The target, a peptidase M56 domain-containing protein from Candidatus Roizmanbacteria (possibly a single domain of it): MKLTTNIKPKIGLWKFLPKIISTKTAQCIYPFIFLPEDIYKDLISLTPKPESVAVLLHEKVHLERQKRKGIILWIILYIISPKFRLNEELLAFKEQIKYLKKLNLTLDLELRAKRLSSWLYLWCISYKKALLELKKL

The starting design, an 87-residue helical minibinder: MAGGLAALSELETLVAMEPELLRFVEILELATAILKAYLAKKAAESYRRGDYERYRGYADLYDETDALLDRVRELRRRVRREARRRQ

Modelled complex:
């Protein structure tokens, strides 16, 4: 698919950063979206995987919300407020689920609930509560 | 290829051609510094509460975040020197 110029692959000097940042995760820092190289390459291919498109849609939610709130305030709140972090991620997961549902695909809610209750999201919510929230989407 | 030398050469090229890397590094430094302070606070709270499993989790993340902050600050300094040299 064709991507706007603000969507960038994590190549070259990104390898100077740890793998969790450079290779394994996507980030949105308004006005840019930074994607793992393998996801970026898949998106520009002839037949992108739905999972890669879902990652891009996830980050586009963050992009719009950062634009409205301002990037500095958004980052501060994302780090220090478990409620804000959870809400921002649930909004992004909602768009992923909406897209995948149109293709008769599902998002692995148990995996996301486990991640939300882990160190990756600073334990912002318990596993059981995360799973309940994700099922409402 | 030697990682450090090749990485420095690539950084100089990217700074000259892609201002988005400079923005990313500046924001990453800020976010990492805030995260470090937050993790220190959460580790101390967990320790006082007697929740030593959570304390260890926060303390381990603090150590990794501290190391990342040093690495990001070094990268930012290199990026800013190259930008100034071109002015």

The site was largely hydrophobic. The binder's second helix ran from the target's strand residues Lys8, Ile29, Phe32 and Phe34 to its helical Ile72, Ile79 and Ile80. The third helix reached from target Trp119 and Trp123 to target Phe16 and Pro18. Below, residues belong to the binder unless assigned to the target, and the parent is the best design so far. Every structure and effect was computed, not measured, with each outcome resting on a model's assessment of the interface.

## Round 1

Phenylalanine in place of Arg23, glutamine in place of Leu39 and histidine in place of Val72 were predicted to weaken binding greatly. Arg23, on the second helix, had hydrogen-bonded to the backbone of target Tyr30, which phenylalanine's side chain cannot do. The other two positions only grazed the target, though their share of the loss was not separable.

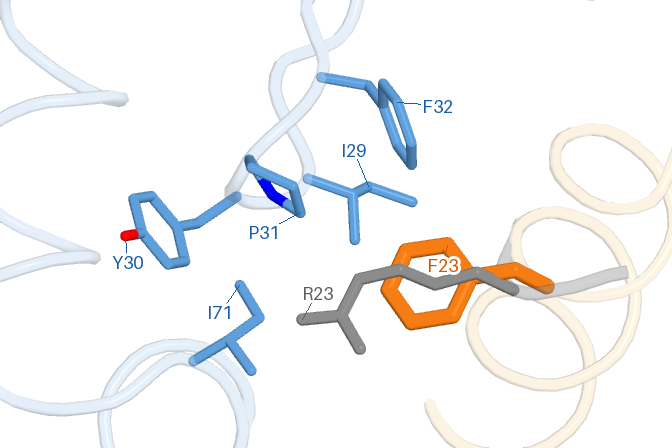
Phenylalanine (new side chain, orange) in place of Arg23 (old, gray), with target Ile29, Tyr30, Pro31 and Phe32 (blue). The close-ups each come from a single predicted structure, whose polar contacts are dashed; a bond that most other predictions lack is treated as absent in the text.

## Round 2

Glycine in place of Leu14, glutamine in place of Leu35 and alanine in place of Glu74 reduced predicted binding. Gln35 still met target Ile79 and Leu122, but brought a polar amide to greasy partners. Glycine may also have loosened the first helix.

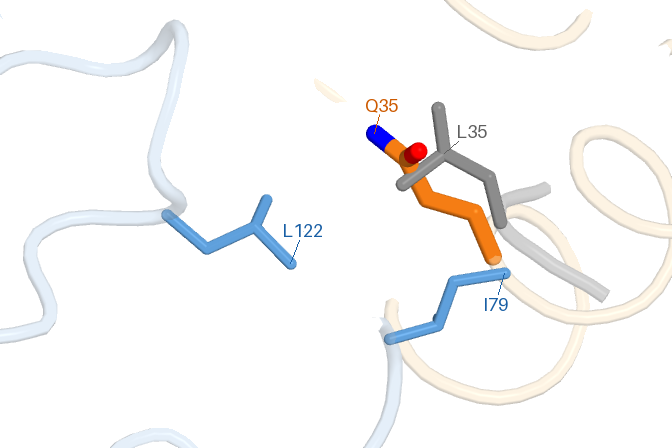
Glutamine in place of Leu35, with target Ile79 and Leu122.

## Round 3

According to the model, tyrosine in place of Arg23 increased binding. Tyrosine kept the hydrogen bond to the backbone of target Tyr30 and packed along target Ile29 through Phe32. A ring with a hydroxyl apparently suited this pose by offering both a broad surface and a hydrogen-bonding group. This design became the parent.

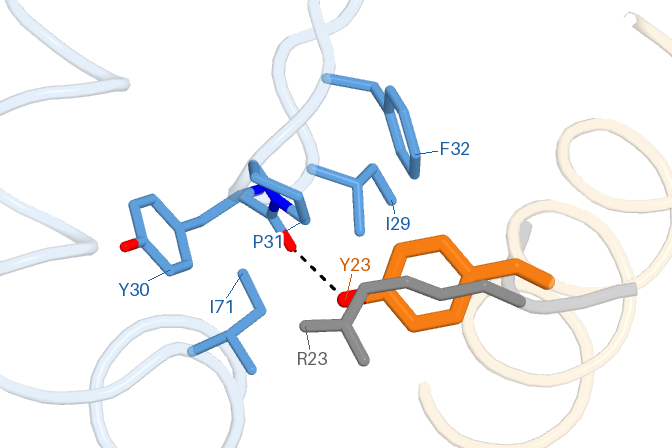
Tyrosine in place of Arg23, with target Ile29, Tyr30, Pro31 and Phe32.

## Round 4

With methionine in place of Leu21, phenylalanine in place of Leu30 and valine in place of Glu64, binding was expected to strengthen. Leu30 had only brushed target Ile72, whereas the larger ring lay against target Ile72, Ile75 and Ile76. That was the likeliest source of the gain, though never tested alone. Met21 kept leucine's partners, target Leu13 and Trp14, and Val64 made no steady contact. All three edits were carried forward.

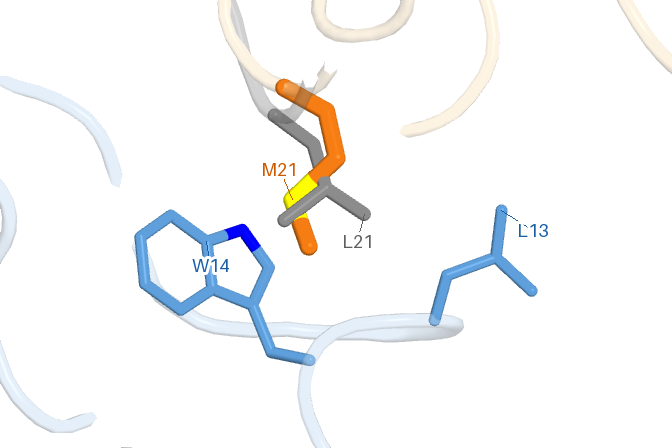
Methionine in place of Leu21, with target Leu13 and Trp14.

## Round 5

Serine in place of Val15, tyrosine in place of Leu68 and phenylalanine in place of Leu75 sharply reduced predicted binding. On the third helix, Tyr68 kept target Pro18 but lost target Ile21, while Phe75 added target Leu13 to its neighbours. Leu28 also left target Leu17. The rings may have fitted this pose poorly, or Ser15, away from the interface, may have unsettled the fold.

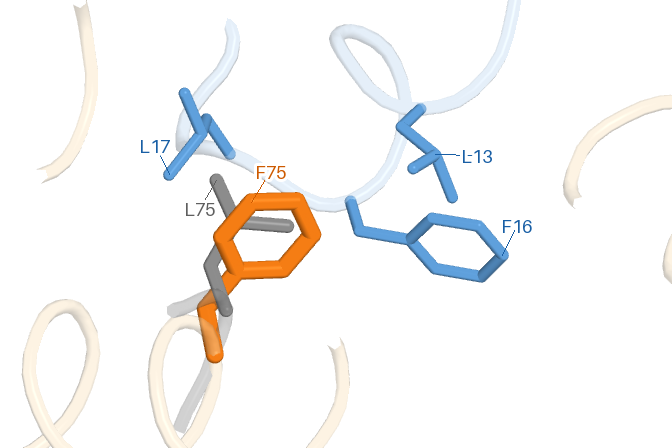
Phenylalanine in place of Leu75, with target Leu13, Phe16 and Leu17.

## Round 6

In the model, asparagine in place of Glu20, arginine in place of Tyr38 and methionine in place of Arg54 decreased binding. Asn20 lost the salt bridge to target Lys8 and the packing on target Phe34. Arg38 hydrogen-bonded to the backbone of target Ile80 but gave up target Ile79 and Leu122. Met54 stayed on target Trp123. The new bond probably did not repay the lost hydrophobic packing.

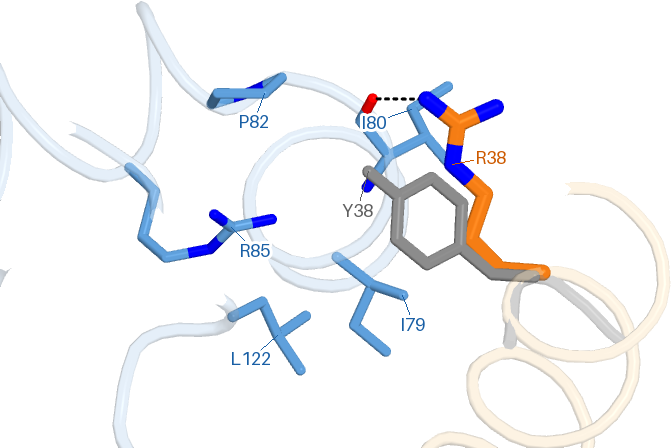
Arginine in place of Tyr38, with target Ile79, Ile80 and Leu122.

## Round 7

Arginine in place of Leu14, leucine in place of Tyr38 and asparagine in place of Arg54 were expected to weaken binding severely. Leu38 reached only target Ile79, and Asn54 lost target Trp123. Tyr58 and Leu61 also lost their hold on the target's tryptophans, suggesting that this end needed longer side chains to stay seated. Arg14 merely skimmed target Ile11.

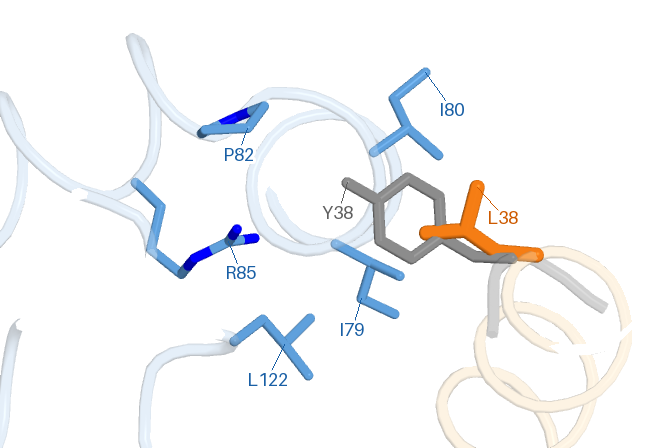
Leucine in place of Tyr38, with target Ile79, Ile80 and Leu122.

## Round 8

Tyrosine in place of Leu68, on its own, reduced predicted binding. The ring traded target Pro18 and Ile21 for target Leu17. Leu28 lost that same leucine, and Arg71 and Glu74 stopped packing on target Phe16. With the parent's other residues unchanged, the extra bulk seemed to displace its neighbours.

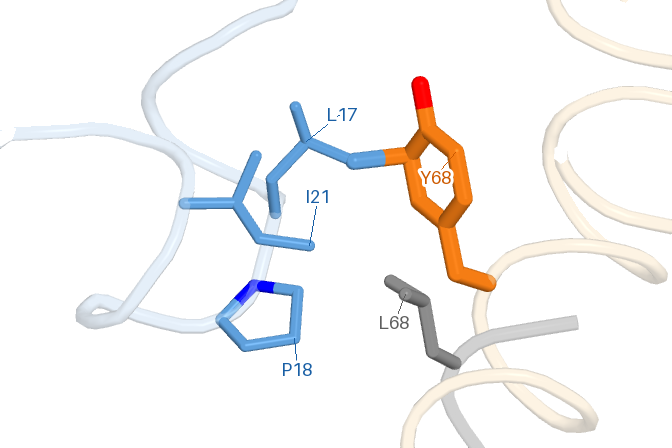
Tyrosine in place of Leu68, with target Leu17, Pro18 and Ile21.

## Round 9

According to the model, lysine in place of Glu74 left binding about the same, so the parent stayed. Position 74 lost target Phe16, and Arg71 lost both its packing and its backbone hydrogen bond there. These contacts apparently contributed little.

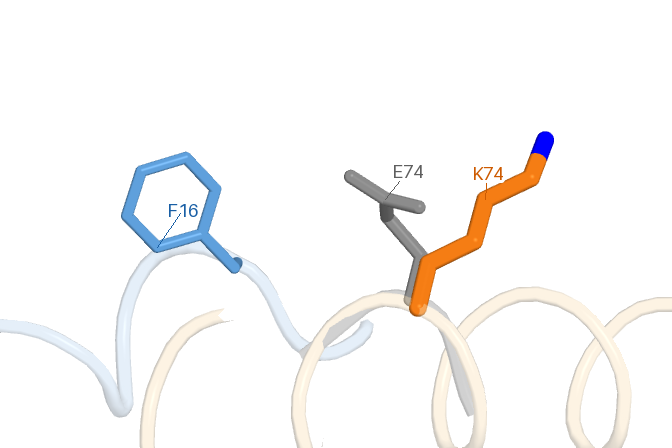
Lysine in place of Glu74, with target Phe16.

## Round 10

With arginine in place of Ile27, asparagine in place of Gly57 and lysine in place of Arg78, predicted binding fell steeply. The model could not place the binder reliably, so new contacts could not be read. Ile27 had rested on target Ile29, making a charge in that hydrophobic spot a reasonable suspect.

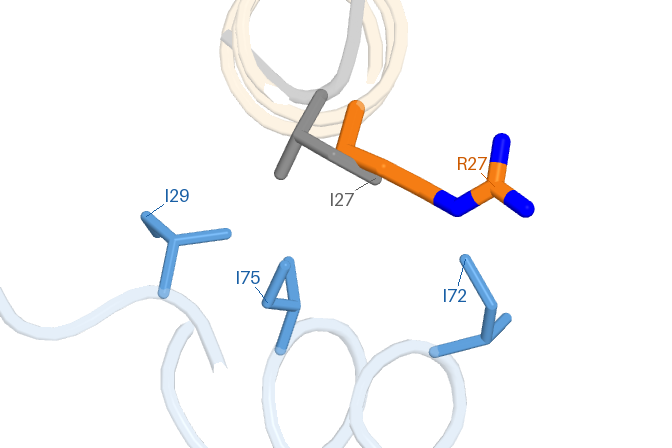
Arginine in place of Ile27, overlaid on the parent's pose, with target Ile29, Ile72 and Ile75.

## Round 11

Arginine in place of Phe24, alanine in place of Leu61 and serine in place of Leu68 greatly reduced predicted binding. Phe24 had nestled among target Trp14, Ile29 and Phe34, of which arginine kept only Phe34. Ala61 hardly reached target Trp119, Ser68 lost target Ile21, and Tyr23 shed much of its packing. Each edit removed hydrophobic surface, so any could have contributed.

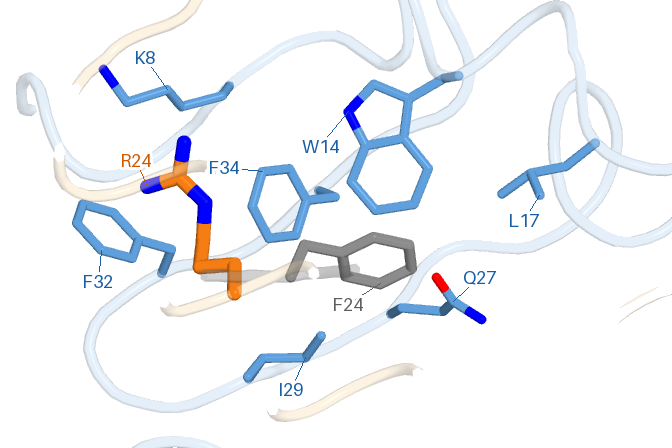
Arginine in place of Phe24, with target Trp14, Ile29 and Phe34.

## Round 12

In the model, phenylalanine in place of Glu20 left binding essentially unaffected. The ring packed on target Lys8, Phe32 and Phe34, as glutamate had, without the salt bridge. Either that bridge mattered little or aromatic packing made up for it.

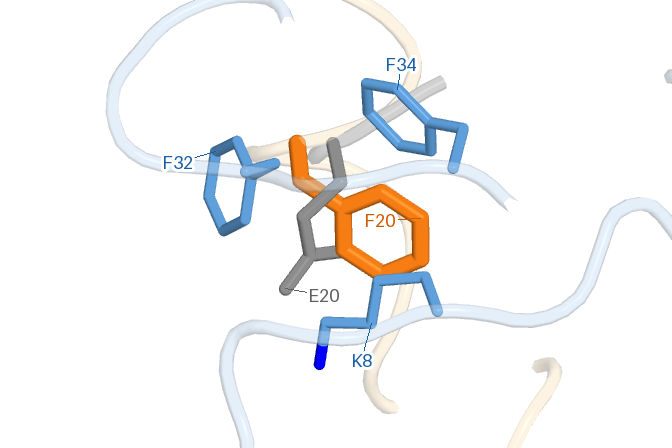
Phenylalanine in place of Glu20, with target Lys8, Phe32 and Phe34.

## Round 13

With arginine in place of Glu10, binding was expected to persist largely unchanged. Neither side chain made steady contact from the first helix, which probably explains why a charge reversal was tolerated.

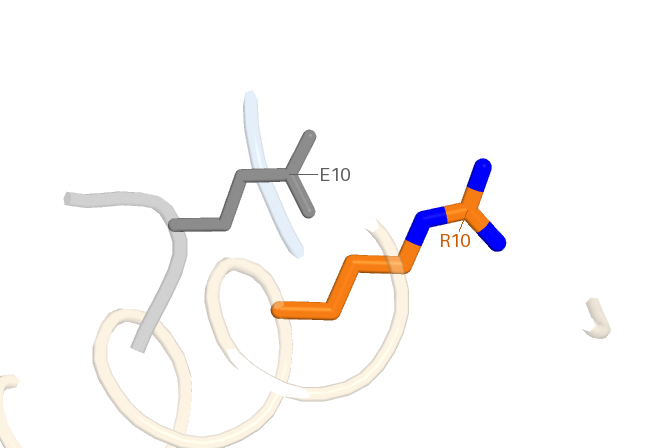
Arginine in place of Glu10, with the parent overlaid on the new pose and no target residue near enough to draw.

## Round 14

Alanine in place of Leu75 reduced predicted binding. A methyl group could not reach target Phe16 and Leu17 as leucine had. Arg71 and Glu74 also left target Phe16, but round 9 had tolerated that, pointing to leucine's own packing as the important loss.

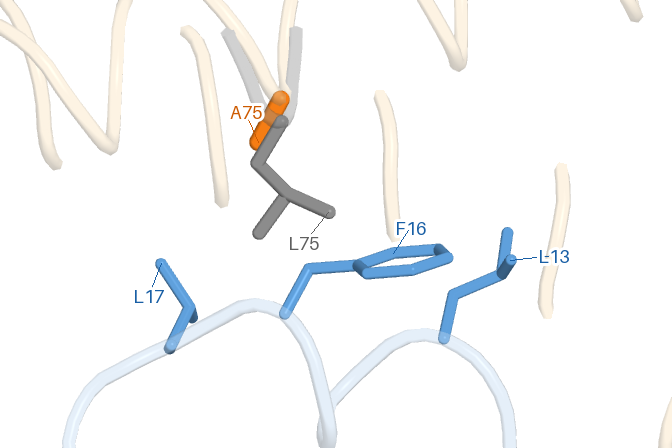
Alanine in place of Leu75, with target Leu13, Phe16 and Leu17.

## Round 15

According to the model, lysine in place of Arg78 made little difference to binding. The long, positive side chain simply exchanged target Phe16 for target Leu13. This made Lys78 an unlikely cause of the drop in round 10.

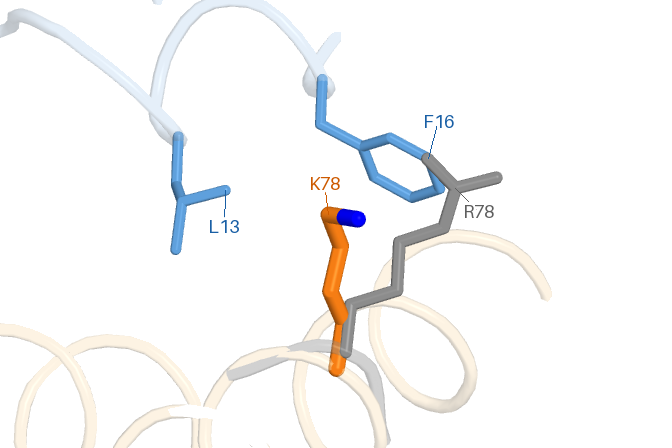
Lysine in place of Arg78, with target Leu13 and Phe16.

## Round 16

With tryptophan in place of Tyr58, binding was expected to hold roughly steady. The larger ring kept target Trp123 and added target Leu122, an extra contact that brought no evident gain.

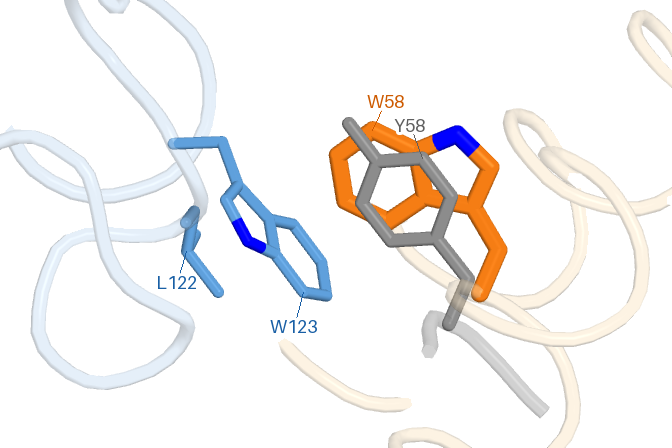
Tryptophan in place of Tyr58, with target Leu122 and Trp123.

## Round 17

Tyrosine in place of Glu10 and phenylalanine in place of both Glu20 and Arg78 did essentially nothing to predicted binding. Tyr10 stayed clear of the target, Phe20 behaved as in round 12, and Phe78 moved from target Phe16 to target Leu13. These positions appeared to tolerate rings without rewarding them.

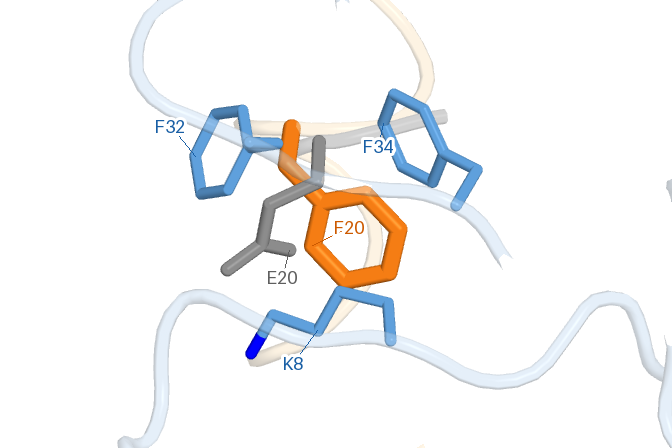
Phenylalanine in place of Glu20, with target Lys8, Phe32 and Phe34.

## Round 18

In the model, arginine in place of Glu20, valine in place of Ala31 and aspartate in place of Glu74 decreased binding markedly. Arg20 lost target Phe32 and Phe34 and lay against target Lys8, where like charges may have repelled. Val31 packed on target Ile75, which alanine had only grazed, possibly crowding it. Asp74 lost target Phe16, a loss tolerated earlier.

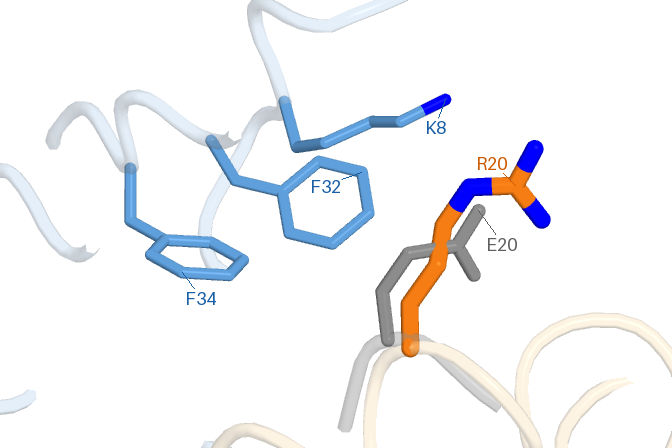
Arginine in place of Glu20, with target Lys8, Phe32 and Phe34.

## Round 19

With arginine in place of Tyr23, tyrosine in place of Leu68 and phenylalanine in place of Leu75, binding was expected to strengthen. The pose shifted. Arg23 left the stretch around target Tyr30 and just brushed target Ile71. Tyr68 now hydrogen-bonded to the backbone of target Leu13 and packed on target Leu13, Phe16 and Leu17, with Phe75 also on that Leu13. Met21 and Phe24 gained target Phe32, while Glu20 lost its salt bridge.

The same two rings had fared badly in round 5, alongside Ser15 and Tyr23, as had Tyr68 alone in round 8. Giving up Tyr23's hold may have freed the binder to accommodate them, though no variant isolated that effect. All three edits were kept.

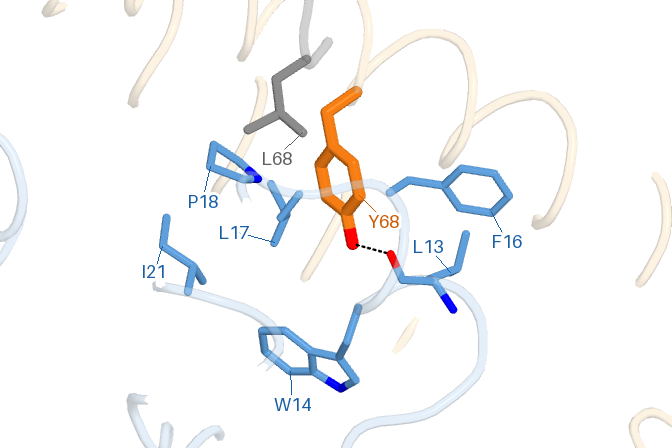
Tyrosine in place of Leu68, with target Leu13, Phe16, Leu17, Pro18 and Ile21.

## The resulting design

The best design overall came from round 19: MAGGLAALSELETLVAMEPEMLRFVEILEFATAILKAYLAKKAAESYRRGDYERYRGYADLYDVTDAYLDRVREFRRRVRREARRRQ

It differed from the start by Met21, Phe30, Val64, Tyr68 and Phe75, with position 23 back to arginine. Its interface was confidently modelled, and its predicted binding was far better than the starting design's.

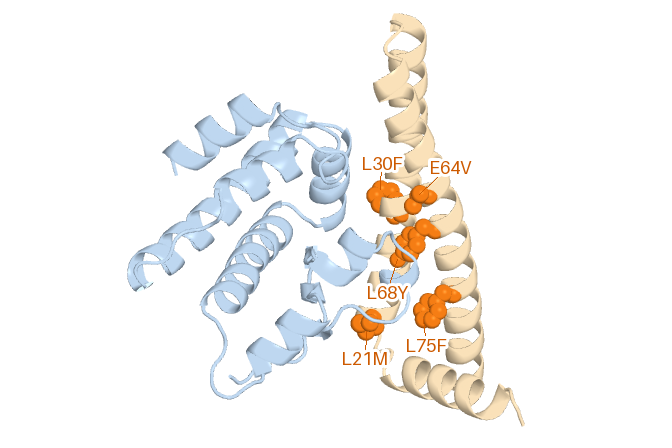
The final complex, with the target pale blue, the binder pale orange and side chains that differ from the start as orange spheres.

## What the target wants

The predictions favored broad hydrophobic coverage. On the second helix, that meant Phe24 among target Trp14, Ile29, Phe32 and Phe34, Ile27 on target Ile29, and Phe30 across target Ile72, Ile75 and Ile76. Ile34, Leu35 and Tyr38 covered target Ile79. On the third helix, long or aromatic side chains at 54, 58 and 61 met target Trp119 and Trp123. Much of this evidence came from combined edits.

Positions 23, 68 and 75 were best chosen together: tyrosine with two leucines in the earlier pose or, better still in the model, arginine, tyrosine and phenylalanine in the shifted one. Positions 10, 74 and 78 tolerated change, and position 20 accepted glutamate or phenylalanine.

The predictions argued against shrinking position 75 and, less directly, against small, polar or charged replacements at 24, 27, 35, 38 and 61, or a positive charge facing target Lys8.